# Fitting a minibinder to a bacterial sulfur carrier protein

The target was the sulfur carrier subunit of molybdopterin synthase from a candidate-phylum bacterium, and the binder was a miniprotein of 84 residues.

Target sequence: MNVNVYIPTPFRRATNNKDVVSLDAPDVRGLLDGLEARFEGLRGLVRNEQGEVHHHVNIYVNSEAIESLAGLATSLKDGDEVSIIPALAGGGPALAGGGTPSTRN

Starting binder: MELPYEVLAEYRNPDGEVVASVLVGREGQVGTFVNGFPVLPSVNVRRLSRRERRRLRRRLYRLLRRNGVPRRAARRMARAAFPV

Computed backbone of the complex, before any changes:
Amino acid sequence: MNVNVYIPTPFRRATNNKDVVSLDAPDVRGLLDGLEARFEGLRGLVRNEQGEVHHHVNIYVNSEAIESLAGLATSLKDGDEVSIIPALAGGGPALAGGGTPSTRN
Amino acid sequence: MELPYEVLAEYRNPDGEVVASVLVGREGQVGTFVNGFPVLPSVNVRRLSRRERRRLRRRLYRLLRRNGVPRRAARRMARAAFPV
């Protein structure tokens, strides 16, 4: 599935200043694997050595946090928008005026 | 998509690469990053005393300088993150 991935400002050195990257992946885990393969500098920025997403990083699929979906196993569709967003304390996944308060930021 | 943060300040090296950035969330949370990693715990600046903001400003300035951010940019970024 071809998707667009938003790259947050702190990570753009690793993506040659790109703010959006397009790639094919069946799920979020495959998406992150593909990103790290294309951009070696991203390795370790989103996920730790155990393959877990850093708790200072949030991932959204179409404005919904993956914790509310299937996590890294969340399936992707053509045209999905995936966002990699720094987790600021108390700033949760309050996207597009409809966000739910979160205790995990 | 609407982002849950704004960029308050960034430093780009001469090659145009983002080396350091300061982000602020909608509720006033400040995140500070060098080479993609947070260098201080994110904090809500609105809940800090003037003394605490001054301390974090100095600490961030030193961290930025250690990571190659020029003096003027490091001062600007630290002041943006922790106004006193």

The site on the target combined a short helix running from Thr9 to Arg13, a nonpolar stretch from Ile85 to Leu88, and surrounding residues including Tyr6, Asn17, Gly44, Leu45 and His56. All structures and outcomes here were computed by predicting the interface, and none was measured in a laboratory. Each design was made from, and compared with, the best one so far, called the baseline. Replacements always refer to the binder.

## Around the target's short helix

Glu2Tyr + Gly36Lys was predicted to be very harmful. Glu2 had made no consistent contact, whereas Gly36 had formed a backbone-to-backbone hydrogen bond with target Pro10. The variant had no reliable placement on the target. Glycine lets main chains approach closely, so adding a side chain may have obstructed that bond.

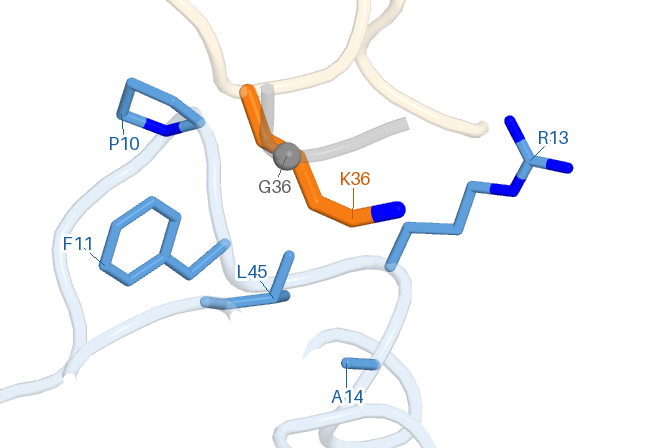
Gly36Lys near target Pro10, Phe11 and Arg13, with the old side chain gray, the new one orange and target residues blue, as in all close-ups. Each close-up shows one of several predicted models, with close polar atoms joined by dashes; only those that persist from model to model count as bonds in the text.

Val18Gln + Glu27His was predicted to be harmless, though no improvement, and was not kept. Val18 had only grazed the target, while the longer glutamine hydrogen-bonded to the backbone of target Thr9. His27 found no lasting partner. Elsewhere, binder Tyr5 and Arg12 gained hydrogen bonds and Gln29 lost its bond to target Ala89, so extra bonds alone did not make a better design.

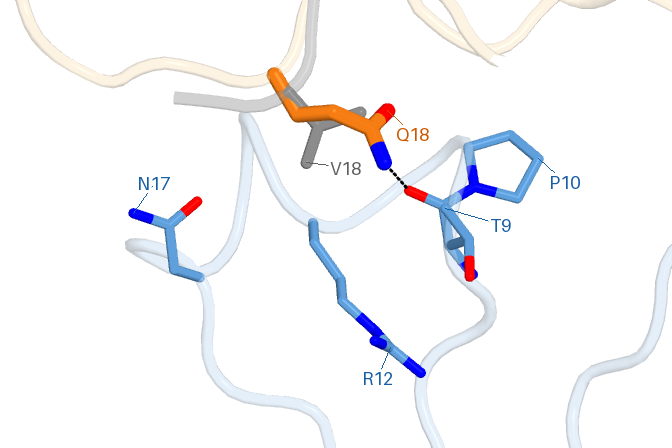
Val18Gln beside target Thr9, Pro10, Arg12 and Asn17.

Phe33Ile + Asn35Ser was predicted to be severely harmful. Phe33 had rested against target Pro10 and Pro86, and Asn35 had hydrogen-bonded to target Arg13. With both side chains smaller, no convincing complex emerged. Losing the aromatic face, the polar reach or both could explain this.

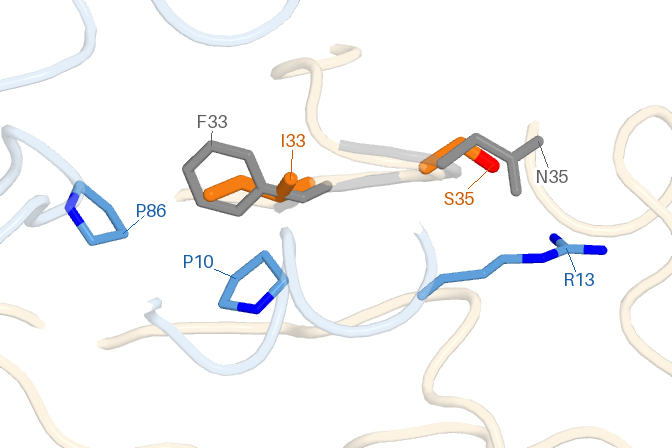
Phe33Ile + Asn35Ser with target Pro10, Arg13 and Pro86.

Phe33Tyr + Phe37Arg was predicted to be helpful and became the baseline. Tyr33 kept a ring against target Pro10, although the Pro86 contact disappeared, as did binder Gln29's bond to target Ala89. Arg37 preserved phenylalanine's contact with target Leu45 and added a hydrogen bond to the backbone of target Gly44. Arginine's nonpolar stem and hydrogen-donating tip plausibly suited this mixed surface, but the two replacements shared the credit.

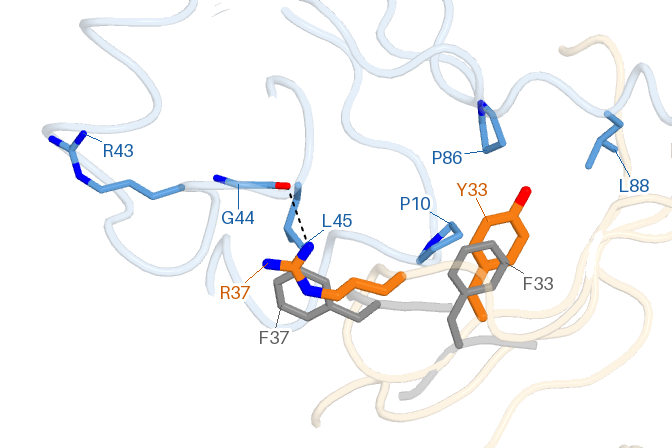
Phe33Tyr + Phe37Arg among target Pro10, Gly44, Leu45 and Pro86.

## The flanking loops and the nonpolar stretch

Gly16Asn + Thr32Ser was predicted to be helpful, and both replacements were carried forward. Asn16 retained glycine's backbone hydrogen bond to target Asn17, and strand position 32 made no steady contact before or after. The contacts did not explain the gain.

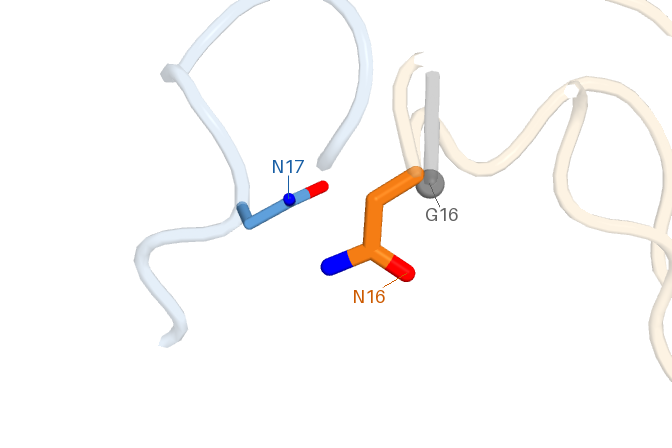
Gly16Asn next to target Asn17.

Tyr33Phe + Ser42Pro was predicted to be harmful. Phe33 regained contact with target Pro86 alongside Pro10. Pro42 still touched target Leu88 but lacked serine's hydrogen bond to its backbone. Proline has neither a hydroxyl nor a backbone NH to donate, which may have mattered, as may the loss of the tyrosine hydroxyl.

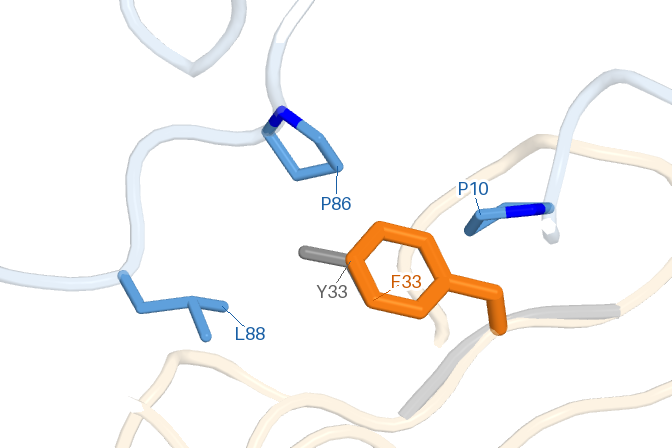
Tyr33Phe with target Pro10, Pro86 and Leu88.

For Leu3Ile + Gly31Phe, the predicted effect was strongly harmful. Ile3 lay against target Tyr6 as leucine had. Gly31, in a strand, had merely brushed target Leu88, whereas Phe31 pressed against both Ala87 and Leu88. Binder Tyr5 gained a hydrogen bond to target Thr9, but Ser42 lost its packing against Leu88, suggesting that the new ring crowded an existing contact.

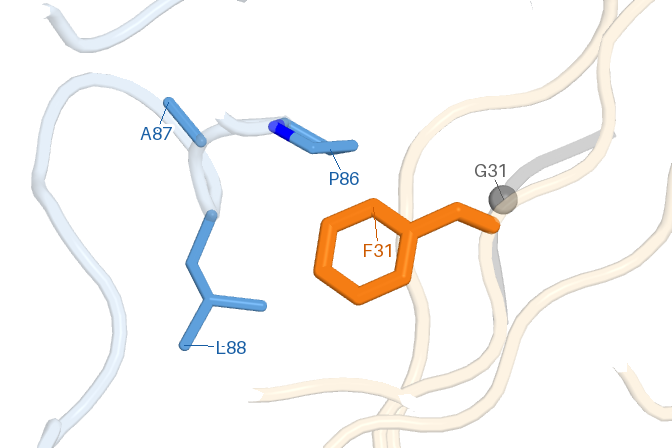
Gly31Phe against target Pro86, Ala87 and Leu88.

Asn35Arg + Arg37Ala was predicted to be very harmful. Arg35 exchanged a hydrogen bond with target Arg13 for a close approach between two positive charges. Ala37 was too short to keep the contacts with target Gly44 and Leu45. Repulsion and lost contact probably both contributed.

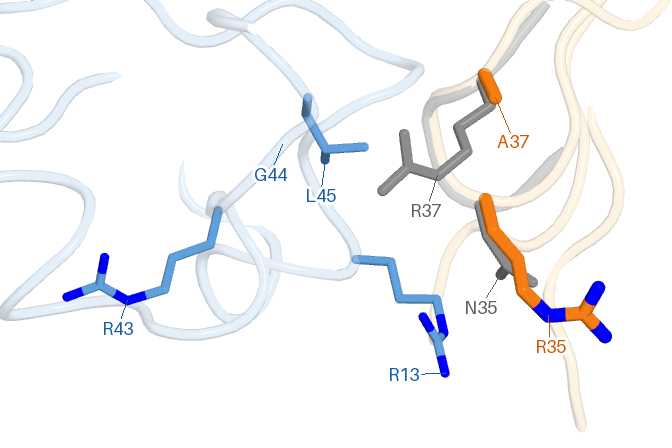
Asn35Arg + Arg37Ala near target Arg13, Gly44 and Leu45.

Gly36Asp + Pro38Glu was predicted to be highly harmful. Gly36 had bonded to the backbone of target Pro10, and Pro38 had leaned on target His56. The variant could not be placed with confidence. Removing both a glycine and a proline may have changed the shape of this loop.

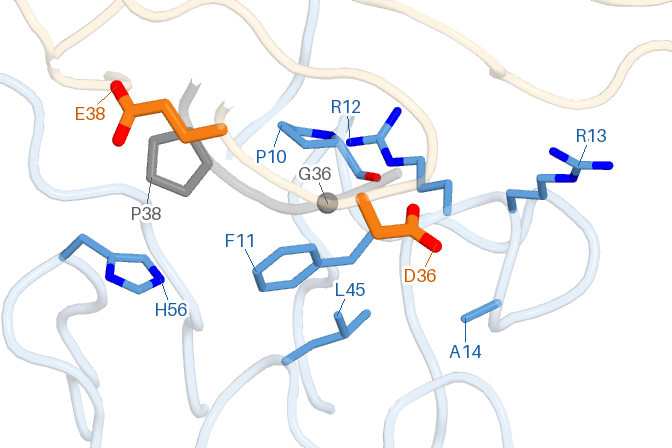
Gly36Asp + Pro38Glu with target Pro10, Arg13, Leu45 and His56.

## The binder's N-terminus and central contacts

Met1Leu + Ser21Thr was predicted to be helpful and gave the new baseline. Met1 had touched target Ser83, while Leu1 settled against target Tyr6. Ser21 had hardly reached target Thr9 and Pro10, but threonine, with its extra methyl group, fitted against both. Better nonpolar packing at either position may have outweighed the loss of binder Tyr5's hydrogen bond to target Tyr6.

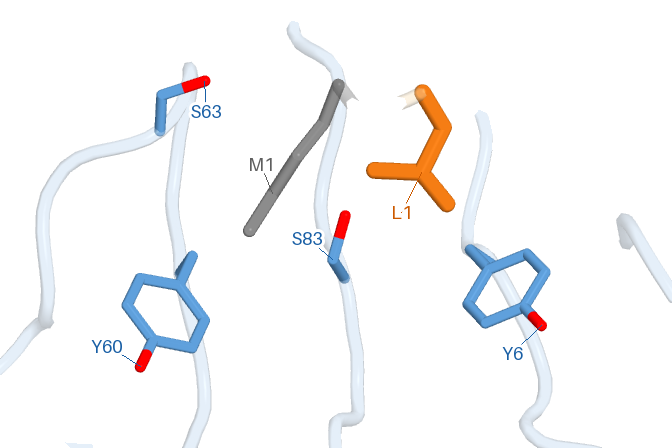
Met1Leu near target Tyr6 and Ser83.

Glu27Pro + Arg37Met was predicted to be harmful. Position 27 remained without a steady partner. Met37 touched target Leu45 and His56 but gave up the hydrogen bond to target Gly44. Although binder Tyr5 recovered its bond to target Tyr6, the result suggested that nonpolar contact was a poor substitute for arginine's polar tip.

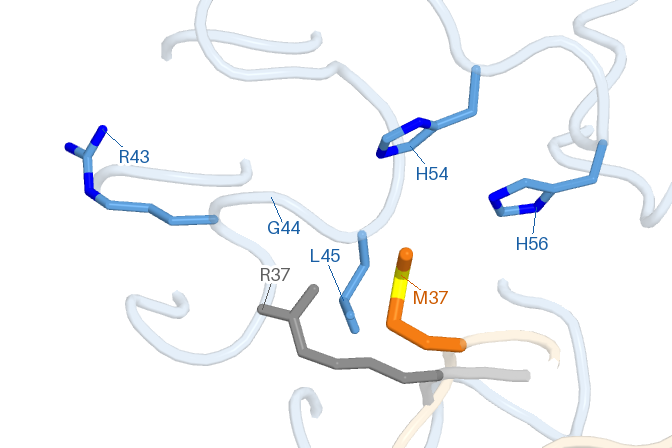
Arg37Met among target Gly44, Leu45 and His56.

Leu3Lys + Gly36Asn was predicted to be severely harmful. No dependable binding arrangement remained. Leu3 had offered target Tyr6 a nonpolar surface, which lysine may have matched poorly. Asparagine can often adopt glycine-like backbone angles, but it may still have been too large beside target Pro10.

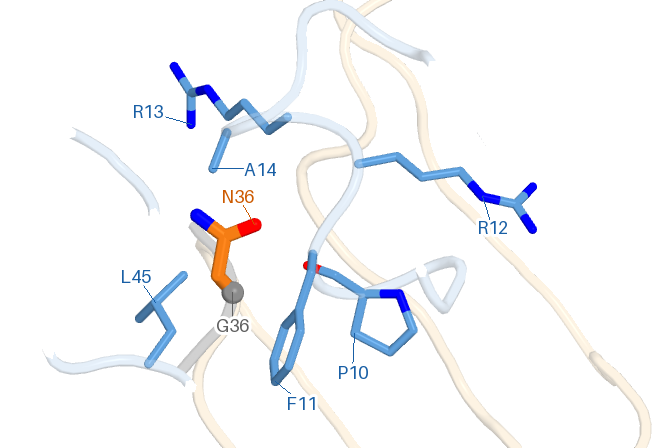
Gly36Asn beside target Pro10, Phe11 and Arg13.

Val18Trp + Gly36Phe was predicted to be very harmful. Large rings replaced a valine that skimmed the target helix and the glycine bonded to target Pro10, and the model found no credible fit. Basic, acidic, neutral polar and aromatic residues at position 36 had all accompanied this result. That pointed to a need for glycine, although none was tested alone.

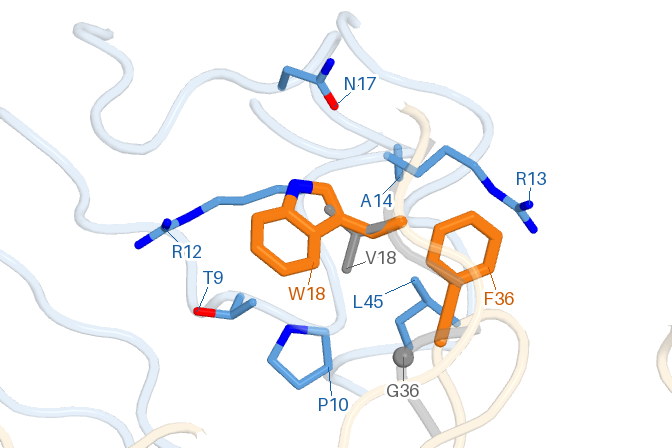
Val18Trp + Gly36Phe around target Thr9, Pro10, Arg13 and Asn17.

The prediction for Leu1Trp + Arg37Gln was harmful. Trp1 kept the contact with target Tyr6, spread onto Val20 and Glu81, and hydrogen-bonded to Ser83. Binder Gln29 and Ser42 also gained contact with target Ala89. Gln37, shorter than arginine and uncharged, still touched target Leu45 but missed the Gly44 backbone, a loss that these additions apparently did not offset.

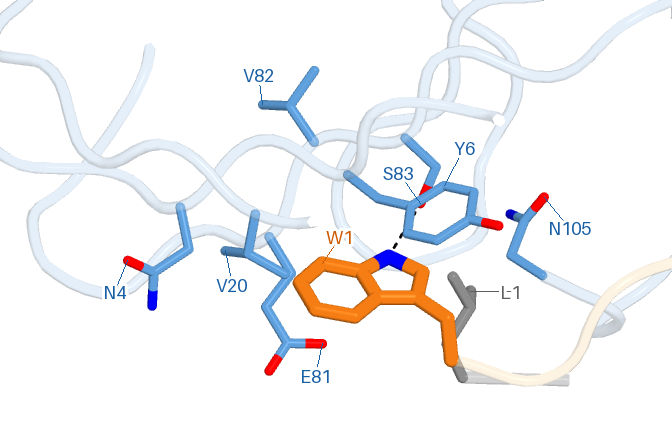
Leu1Trp with target Tyr6, Val20, Glu81 and Ser83.

## The Arg13 rim and the binder's strands

Glu17Met + Val18Asn was predicted to be strongly harmful. Glu17 had lain along target Arg13 and formed a salt bridge with it, while Val18 had made only glancing contacts. The variant's position on the target was uncertain. Methionine's lack of charge was a likely cause.

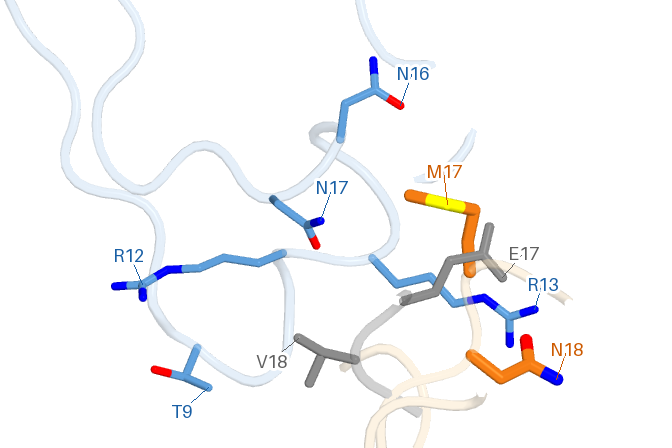
Glu17Met + Val18Asn, with the variant laid onto the earlier design's pose, near target Thr9, Arg13 and Asn17.

Glu27Lys + Tyr33Phe was predicted to be harmful. Lys27, like glutamate, had no stable contact, and Phe33 still met target Pro10. Binder Gln29 gained contact with target Ala89, while Tyr5 lost contact with target Ile85. Both designs that restored Phe33 fared worse, which hinted at a preference for tyrosine, though no hydrogen bond to the target explained it.

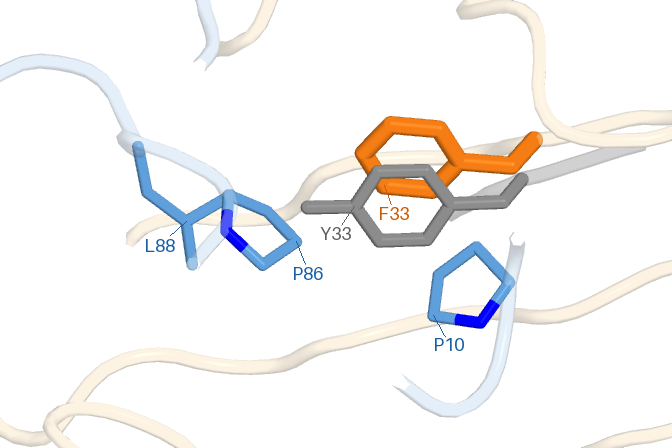
Tyr33Phe beside target Pro10, Pro86 and Leu88.

Glu17Asn + Val18Thr was predicted to be highly harmful. Again no trustworthy complex formed. Threonine resembles valine in shape, and glutamine had been tolerated at position 18, so suspicion fell on position 17. Asparagine is polar but cannot supply glutamate's salt bridge to target Arg13.

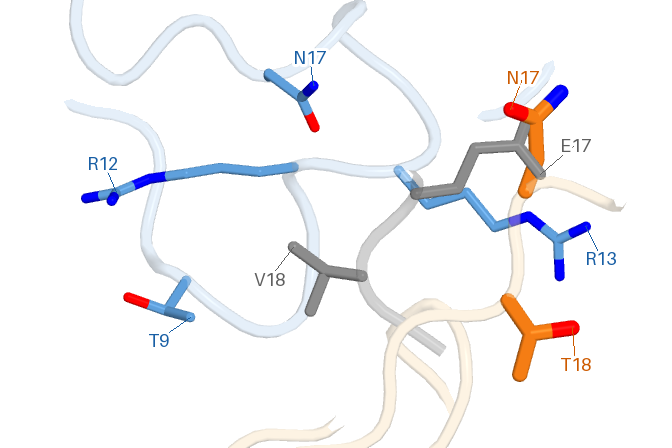
Glu17Asn + Val18Thr, with the variant laid onto the earlier design's pose, near target Thr9, Arg13 and Asn17.

Tyr5Phe + Val43Ser was predicted to be harmful. Tyr5 had spanned target Ile85, Pro86 and Leu88, whereas Phe5 no longer reached Leu88. Position 43 had no regular contact in either form. The shorter reach may have been responsible, or serine may have altered the binder's own packing.

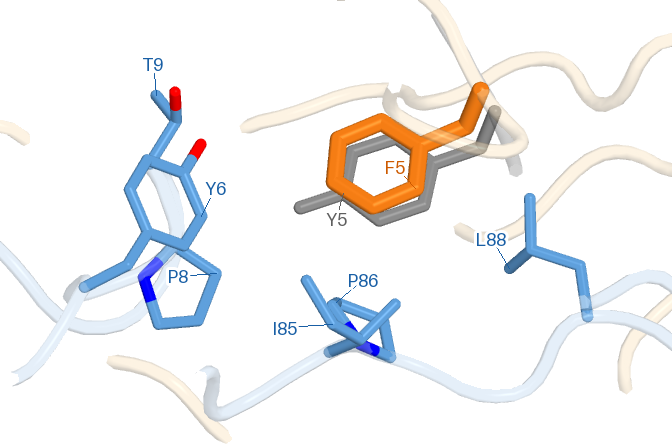
Tyr5Phe along target Ile85, Pro86 and Leu88.

Leu23Met + Glu27Asp was predicted to be harmful. Met23 kept leucine's contacts with target Pro10 and Pro86 and extended to Leu88, while Asp27 lightly brushed target Leu88 and Ala89. Binder Pro4 also reached target Leu95, and Tyr5 bonded to target Tyr6. These added contacts left the decline unexplained.

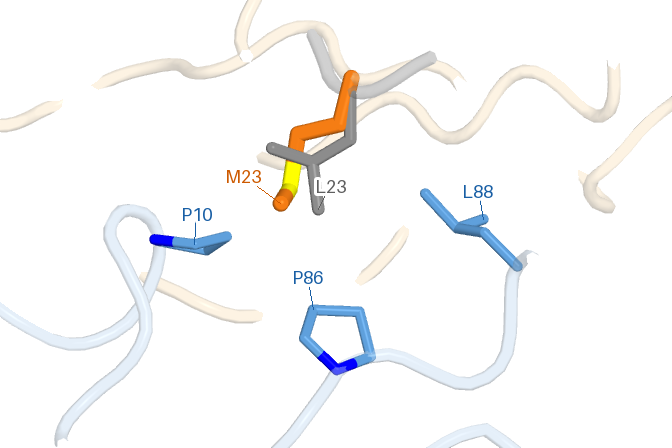
Leu23Met, with the old binder laid onto the new pose, near target Pro10, Pro86 and Leu88.

## The resulting complex

The best design carried Met1Leu + Gly16Asn + Ser21Thr + Thr32Ser + Phe33Tyr + Phe37Arg. It was predicted to be far better than the start, and its interface was modelled with confidence.

Final binder: LELPYEVLAEYRNPDNEVVATVLVGREGQVGSYVNGRPVLPSVNVRRLSRRERRRLRRRLYRLLRRNGVPRRAARRMARAAFPV

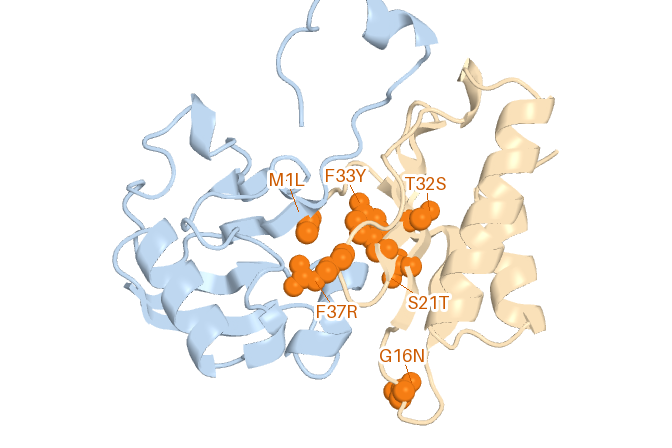
The whole final complex, with the target pale blue, the binder pale orange and the side chains that differ from the start as orange spheres.

## What this target wants from a binder

The predictions favored a close fit around the target helix. Binder Gly36 bonded to the Pro10 backbone, with Thr21, Leu23 and an aromatic residue at position 33, preferably tyrosine, surrounding that proline. Target Arg13 was best met by an acidic residue at position 17 and a neutral hydrogen-bond partner, asparagine, at position 35.

At the edges, the predictions favored arginine at position 37, long enough to touch target Leu45 and donate a bond to the Gly44 backbone. Leucines at positions 1 and 3 covered target Tyr6, binder Tyr5 spanned the stretch from Ile85 to Leu88, and Ser42 bonded to the backbone at the end of that stretch.

Because replacements came in pairs, these individual roles remained inferences. The predictions argued against any side chain at position 36, bulk at position 31, positive charge at position 35, neutralizing Glu17, and giving up an established polar bond simply to touch more of the target.